The target is tubulin-specific chaperone A from Meyerozyma.

Target sequence: MAPTKLEIKVNVVKRLLKESKLYDEEASDQEKALSDMKERHEDPYLIHKQEVLLKEAQMMITEIRKKVEDQRTNLAKYLDNYDGDEDTSEARALIGVN

Starting antibody Fv, numbered sequentially along each chain: VH: QVQLQQSDAELVKPGASVKISCKASGYTYISIRIHWAKQKPEQGLEWIGYINPSKGTTKYNEKFKGKATLTADKSSSTAYMQLNSLTSEDSAVYFCKRTFLIHWGQGTTLTVSS VL: DIQMTQSPASLSVSVGETVTITCRASENIYGTLAWYQQKQGKSPQLLVYAATRLMDGVPSRFSGSGSGTQYSLKINSLQSEDFGSYYCQHSFYYPLTFGGGTRLEIK

Here is the predicted structure of the unmutated complex.
Amino acid sequence: MAPTKLEIKVNVVKRLLKESKLYDEEASDQEKALSDMKERHEDPYLIHKQEVLLKEAQMMITEIRKKVEDQRTNLAKYLDNYDGDEDTSEARALIGVN
Amino acid sequence: QVQLQQSDAELVKPGASVKISCKASGYTYISIRIHWAKQKPEQGLEWIGYINPSKGTTKYNEKFKGKATLTADKSSSTAYMQLNSLTSEDSAVYFCKRTFLIHWGQGTTLTVSS
Amino acid sequence: DIQMTQSPASLSVSVGETVTITCRASENIYGTLAWYQQKQGKSPQLLVYAATRLMDGVPSRFSGSGSGTQYSLKINSLQSEDFGSYYCQHSFYYPLTFGGGTRLEIK
């Protein structure tokens, strides 16, 4: 059966959050790699290349976090006027997480 | 400039297998997902899947499950894509890319000649 | 799967003209859209991410716009180095899919 409007909005937030968490994990791994390179006093040219990669990851994280927040706000507005009979507990949990 | 170096073009017979490599030049470590894509002449691009080299986890486009197998070797900073049971439909240029890089690998042309 | 319908498929234009390439998604992709440029015989290069954000080094004559299911890449005052193929790609849900491409040729 077709998903309800509530289900669609919940799933959008969940999908964006999942990808955002993968980006966070990747950036964290890049930060650790960079820290290790600096401690080993690796070639400054290679350290710079790794810094560029981390910056690119951080740019992507910033944008996906904006989209997560936009869709959390959209879901919150939908819930403010919701008078249906669907279970809203998952939706309300999603808009409370920052 | 940091680049992904892919292995050379391959000419193979139907039914064979091939393993295409994608190595990060100038890096000591790959930690970001490596995606693979297929481009046939006069056709668009198709996403094959990705591998996370740090964890070994993969995600595949259903169309390529059974056709493609993605692996990685962290110690050599190299990702691999194996293509099995080759047919002429597999003739294409295959690219690797990191999630965040501006540039893709240079591409590997695969020709399956019957 | 999300289908990406890109138009036009090809376009012949002169240097100095303004070009708009469109990409329509079969469902809302919430701005999770990238634009790539591919020169003949080369690999694609990322131009725009998150629908509207230019990568560092991309000339300001390029701009991305759109939301929901409808997205555009605009090239103002086209330069000779802008000829090639352009692809959109969404990253909202797996599998990731590309538009069919737009071949931009010099008139």

All structures and binding effects here come from computation, and none has been measured.

The first variant is heavy-chain I32->L + light-chain G31->N + light-chain Y93->G, and the predicted verdict is a severely impaired binder. In the starting design, which serves as the baseline, heavy-chain I32 rests against target E26 and Q30, light-chain G31 grazes target K67, and light-chain Y93 lies against target R15. The variant cannot be placed reliably on the target, so there are no new contacts to read and no one mutation to blame.

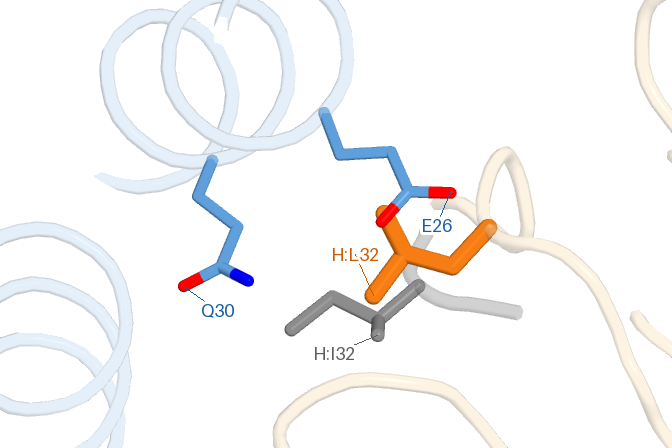
Heavy-chain I32->L beside target E26 and Q30, with the old side chain in gray, the new one in orange and target residues in blue. Here and below, any dashes link polar atoms that lie close in one sampled model; a bond that most other predictions lack is treated as absent in the text.

With light-chain G31->A, predicted binding comes out weaker than for the baseline. Alanine brushes target K67 just as glycine does, while heavy-chain L101 loses its contact with target L53. The added methyl group gains nothing and may nudge the loop or the binder's seating.

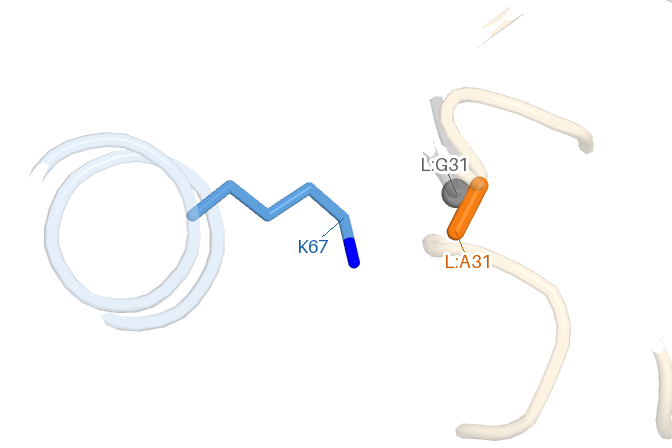
Light-chain G31->A beside target K67.

According to the structural model, heavy-chain I32->N + light-chain G31->N + light-chain F92->L greatly decreases binding. No dependable pose emerges. A polar amide replaces the isoleucine against target E26 and Q30, the glycine near target K67 acquires a side chain, and the ring covering target V12, R15 and L16 gives way to a smaller group. Any of these could contribute.

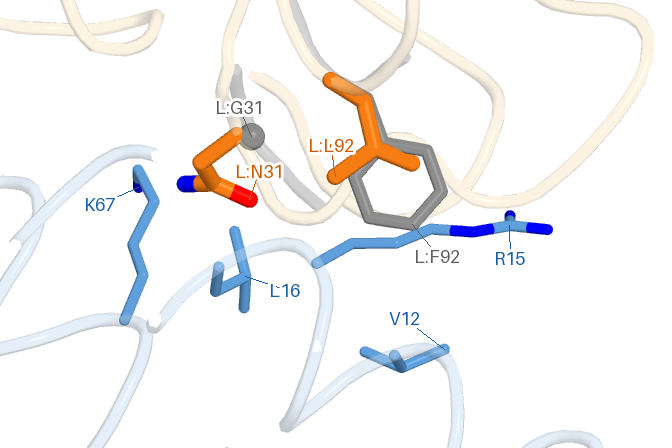
Light-chain F92->L and G31->N, laid onto the baseline pose, with target V12, R15, L16 and K67.

The heavy-chain T28->Y + T99->V variant looks like a large step backward in the prediction. In the baseline, heavy-chain T28 only skims target M37, and heavy-chain T99 sits against target Y23. Tyrosine adds considerable bulk, while valine keeps threonine's shape but removes its hydroxyl. The modelled complex is too uncertain to tell which matters.

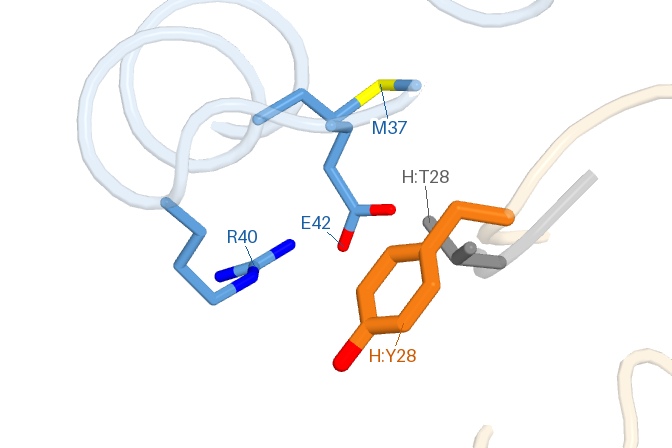
Heavy-chain T28->Y near target M37, R40 and E42.

Against the target, heavy-chain F100->L is predicted to perform far worse than the baseline. The phenylalanine in CDR-H3 nestles among target Y23, E26, A57 and M60, and this mutation alone leaves the binder without a credible pose. Leucine is also hydrophobic, so the site probably needs the size and flat face of the ring.

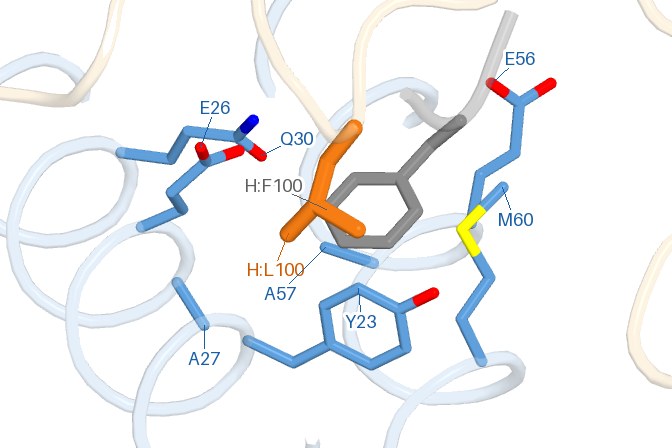
Heavy-chain F100->L among target Y23, E26, A27, Q30, E56, A57 and M60.

As far as predicted binding goes, heavy-chain R33->K + light-chain Y30->D is highly detrimental. Heavy-chain R33 forms salt bridges with target E19 and E26, hydrogen-bonds to E26 through a backbone contact, and leans on target L22. Lysine keeps the charge but lacks the broad guanidinium group suited to spanning carboxylates. Meanwhile, aspartate puts a charge where light-chain Y30 meets target V12 and Q71. The pose is unresolved, and the two effects cannot be separated.

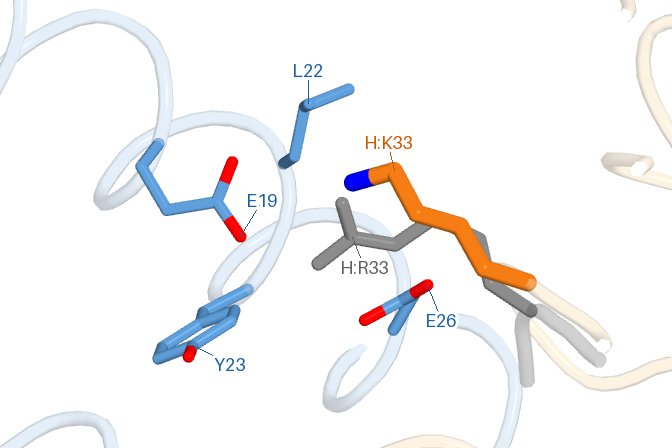
Heavy-chain R33->K, laid onto the baseline pose, with target E19, L22, Y23 and E26.

For heavy-chain I30->T, the predicted verdict is an improved binder. The isoleucine has no lasting target contact, whereas threonine settles against target D29. A small polar side chain plausibly makes a better neighbour for that carboxylate. Heavy-chain T99 also gains contact with target E26, although the salt bridge from light-chain D56 to target K55 disappears. This variant becomes the baseline.

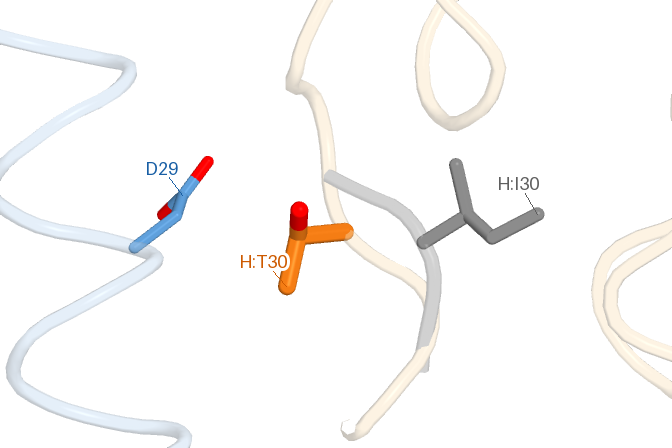
Heavy-chain I30->T beside target D29, with the old binder laid onto the new pose.

With heavy-chain G26->S + light-chain D56->G + light-chain F92->A, modelled binding comes out far weaker than for the baseline. Heavy-chain G26 lightly brushes target M37 and Q50, and light-chain D56 sits near the like charge of target E56. Removing that charge might be expected to help, but alanine at light-chain 92 also strips away the ring over target V12, R15 and L16. That loss is a reasonable suspect, unconfirmed because the variant has no trustworthy pose.

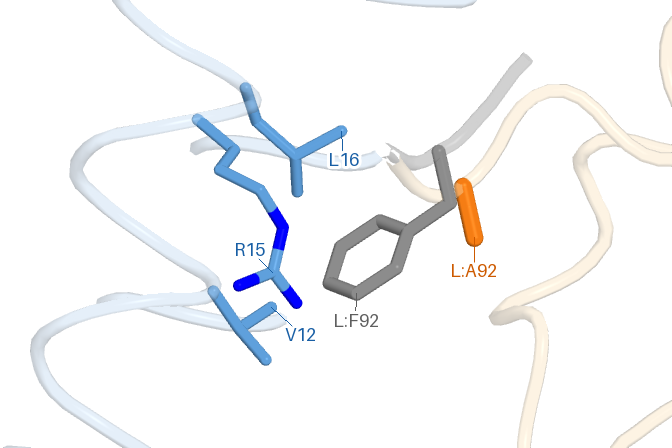
Light-chain F92->A with target V12, R15 and L16.

According to the structural model, heavy-chain N52->R + light-chain Y93->G increases binding. The asparagine makes no stable contact, but arginine reaches target E25 for a salt bridge and lies along target L22. Its long arm and positive tip suit a leucine flanked by acidic residues. Glycine at light-chain 93 gives up most of the contact with target R15, and heavy-chain Y27 picks up target A33. The arginine is the likelier source of the gain, though it is not tested alone. Both mutations enter the baseline.

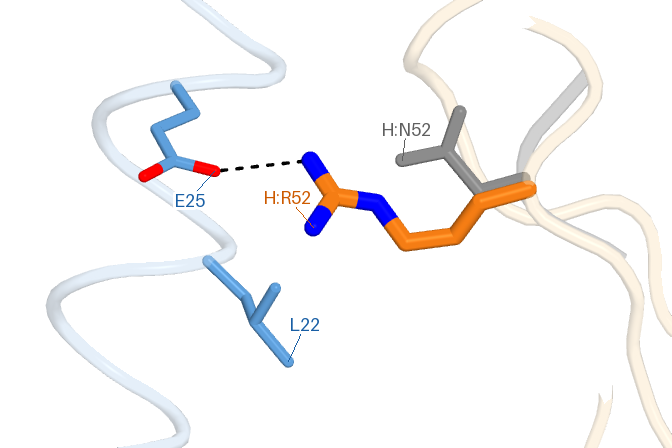
Heavy-chain N52->R with target L22 and E25.

The heavy-chain Y50->R + heavy-chain S54->Y + light-chain Y94->D variant looks like a major predicted setback. Neither heavy-chain position holds a target contact before or after. Light-chain Y94 grazes target E19, a contact that aspartate loses, possibly through charge repulsion. Elsewhere, heavy-chain I32 leaves target E26, heavy-chain L101 leaves target L53, and the hydrogen bond from heavy-chain R98 to target Q30 breaks, suggesting a disturbance beyond the mutated sites.

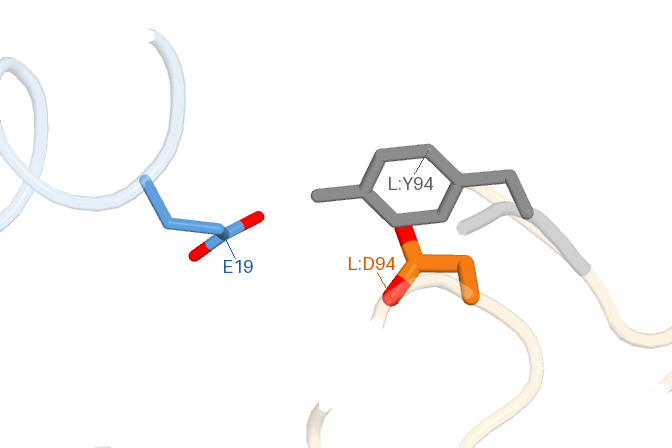
Light-chain Y94->D near target E19.

Against the target, heavy-chain T28->S + heavy-chain S54->Y + light-chain M55->A is predicted to perform better than the baseline. Both heavy-chain positions are without steady target contacts, old residue or new. Alanine gives up the contacts that light-chain M55 makes with target E56 and M60, and light-chain Y49 parts from target M59. The contacts do not explain the gain, but heavy-chain Y54 is evidently tolerable in this combination. All three mutations are carried forward.

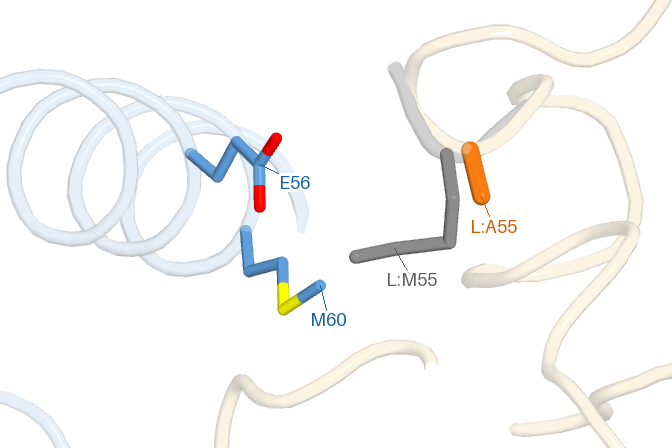
Light-chain M55->A with target E56 and M60.

For predicted binding, heavy-chain R52->D is strongly detrimental. Aspartate loses both the salt bridge to target E25 and the contact with target L22. Heavy-chain S31 takes up target D29 as heavy-chain T30 lets go, and light-chain T32 meets target K67, but the hydrogen bonds from heavy-chain R98 to target Q30 and heavy-chain T99 to target E26 vanish. This isolated charge reversal supports the inference that the acidic patch prefers a long, positive partner.

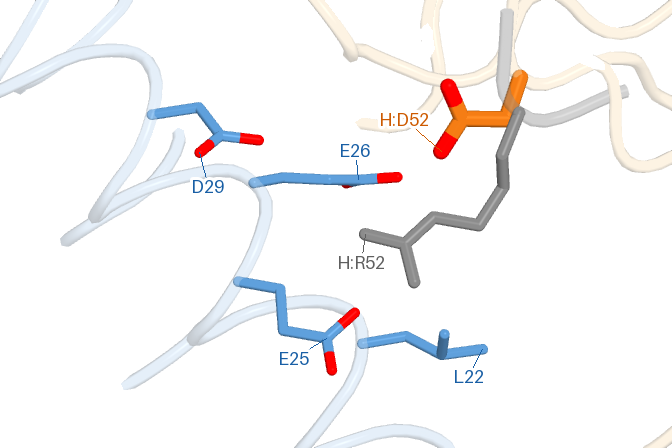
Heavy-chain R52->D with target L22, E25, E26 and D29.

For heavy-chain Y29->F + light-chain Y30->L + light-chain Y94->D, the computed verdict is a badly impaired binder. Heavy-chain 29 has no steady contact with either ring. Leucine at light-chain 30 trades target V12 for L16, keeps target Q71 and adds a backbone hydrogen bond with target K67, while light-chain D94 finds a salt bridge with target K18. However, the pose shifts, and heavy-chain R33 loses target E19 and L22. The new contacts apparently do not repay the displaced ones.

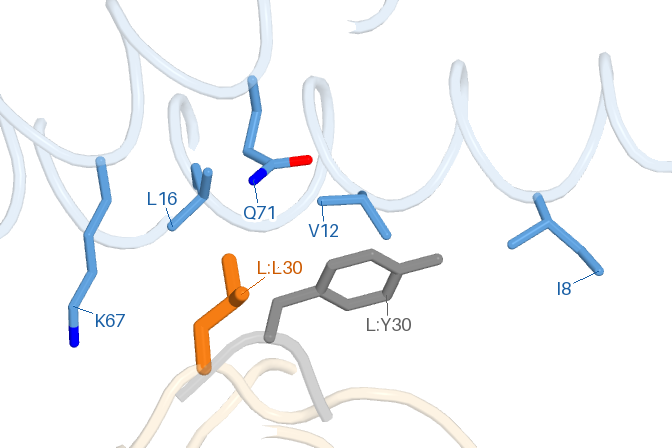
Light-chain Y30->L with target I8, V12, L16, K67 and Q71.

With heavy-chain I32->S + Y50->R, predicted binding comes out much weaker than for the baseline. Serine scarcely reaches target E26 and Q30, which isoleucine covers, and heavy-chain R50 again finds no partner on the target. The hydrogen bonds from heavy-chain R98 and T99 to those same target residues are lost. Isoleucine may brace this region, but the arginine could equally be responsible.

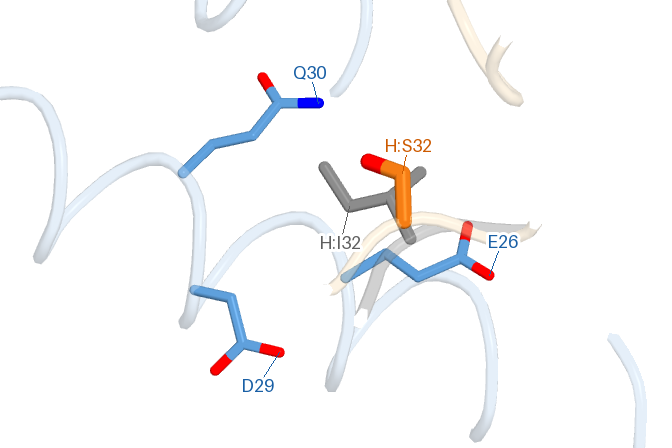
Heavy-chain I32->S with target E26, D29 and Q30.

According to the structural model, light-chain Y30->L + G31->A sharply decreases binding. Leucine loses target V12 and sits against target K67 and Q71, with a backbone hydrogen bond to K67, which the alanine still only grazes. The binder shifts, gaining contacts such as heavy-chain V2 with target K49, but heavy-chain T30, I32 and R98 lose target D29, E26 and Q30, respectively.

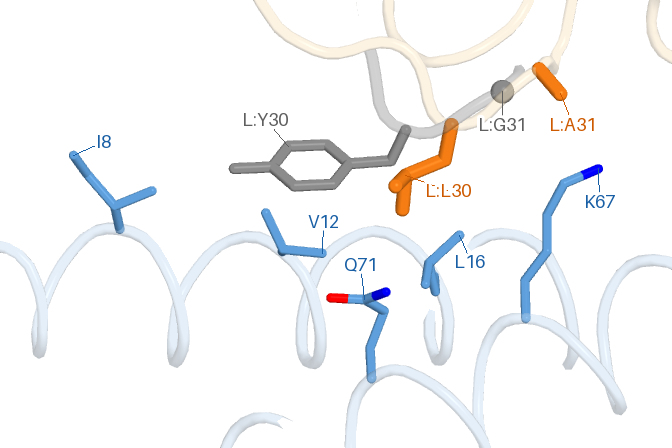
Light-chain Y30->L + G31->A with target I8, V12, L16, K67 and Q71.

On its own, light-chain Y30->L looks like a large step backward for modelled binding. Leucine retains target Q71 and makes the backbone hydrogen bond with target K67, but again misses target V12. The same heavy-chain T30, I32 and R98 contacts go, despite a new salt bridge from heavy-chain R52 to target D29. This mutation is sufficient for a large predicted loss, suggesting that the tyrosine's reach to V12 helps seat the whole Fv.

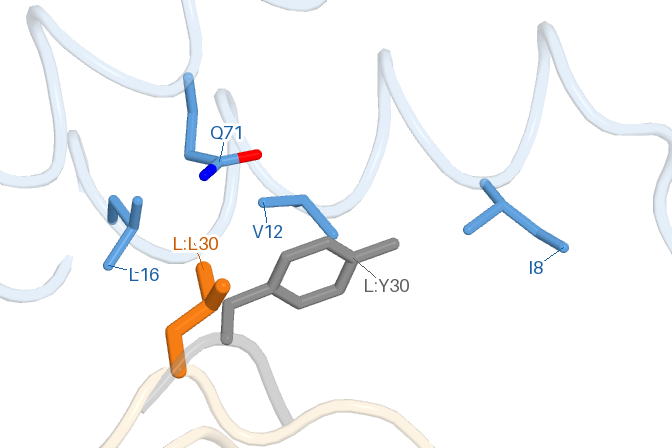
Light-chain Y30->L with target I8, V12, L16 and Q71.

The best design overall carries heavy-chain T28->S + I30->T + N52->R + S54->Y and light-chain M55->A + Y93->G. It is predicted to bind far better than the starting design, with a confidently modelled interface.

Its sequence: VH: QVQLQQSDAELVKPGASVKISCKASGYSYTSIRIHWAKQKPEQGLEWIGYIRPYKGTTKYNEKFKGKATLTADKSSSTAYMQLNSLTSEDSAVYFCKRTFLIHWGQGTTLTVSS VL: DIQMTQSPASLSVSVGETVTITCRASENIYGTLAWYQQKQGKSPQLLVYAATRLADGVPSRFSGSGSGTQYSLKINSLQSEDFGSYYCQHSFGYPLTFGGGTRLEIK

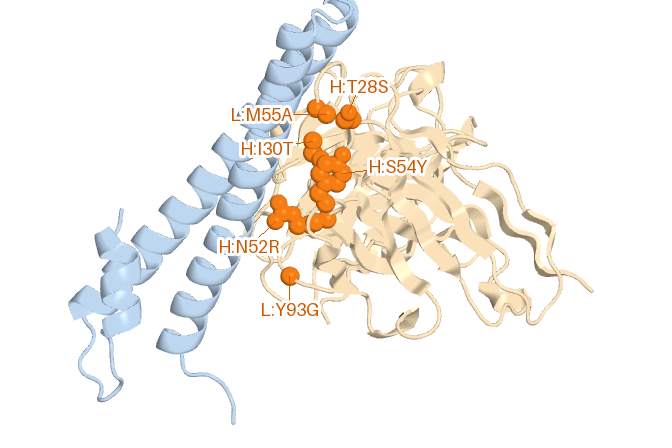
The whole final complex, with the target in pale blue, the binder in pale orange and side chains that differ from the start as orange spheres.

The predictions favor aromatic rings against the target's helices. Heavy-chain F100 fits among target Y23, E26, A27, A57, M60 and I61, and light-chain Y30 spans target V12 and Q71; leucine is a poor predicted substitute for either. Light-chain F92, over target V12, R15 and L16, also appears worth keeping, though it is changed only in combinations.

Along the target's acidic stretch, the predictions favor arginine at heavy-chain 33 for target E19 and E26, arginine at heavy-chain 52 for target E25, and threonine at heavy-chain 30 beside target D29. Heavy-chain I32, R98 and T99 hold target E26 and Q30, and contacts there are repeatedly lost in poorer variants. Heavy-chain L101 against target L53, and light-chain Y49, A50 and R53 around target E63, round out the interface.

The predictions argue against aspartate at heavy-chain 52 and against enlarging light-chain G31. Arginine at heavy-chain 50 and aspartate at light-chain 94 are also suspect, although neither is isolated. Light-chain 55 and 93 can be small in the combinations tried. Above all, the predictions favor adding contacts at the edges while preserving the central ones, since a new salt bridge or hydrogen bond here does not make up for unseating the binder.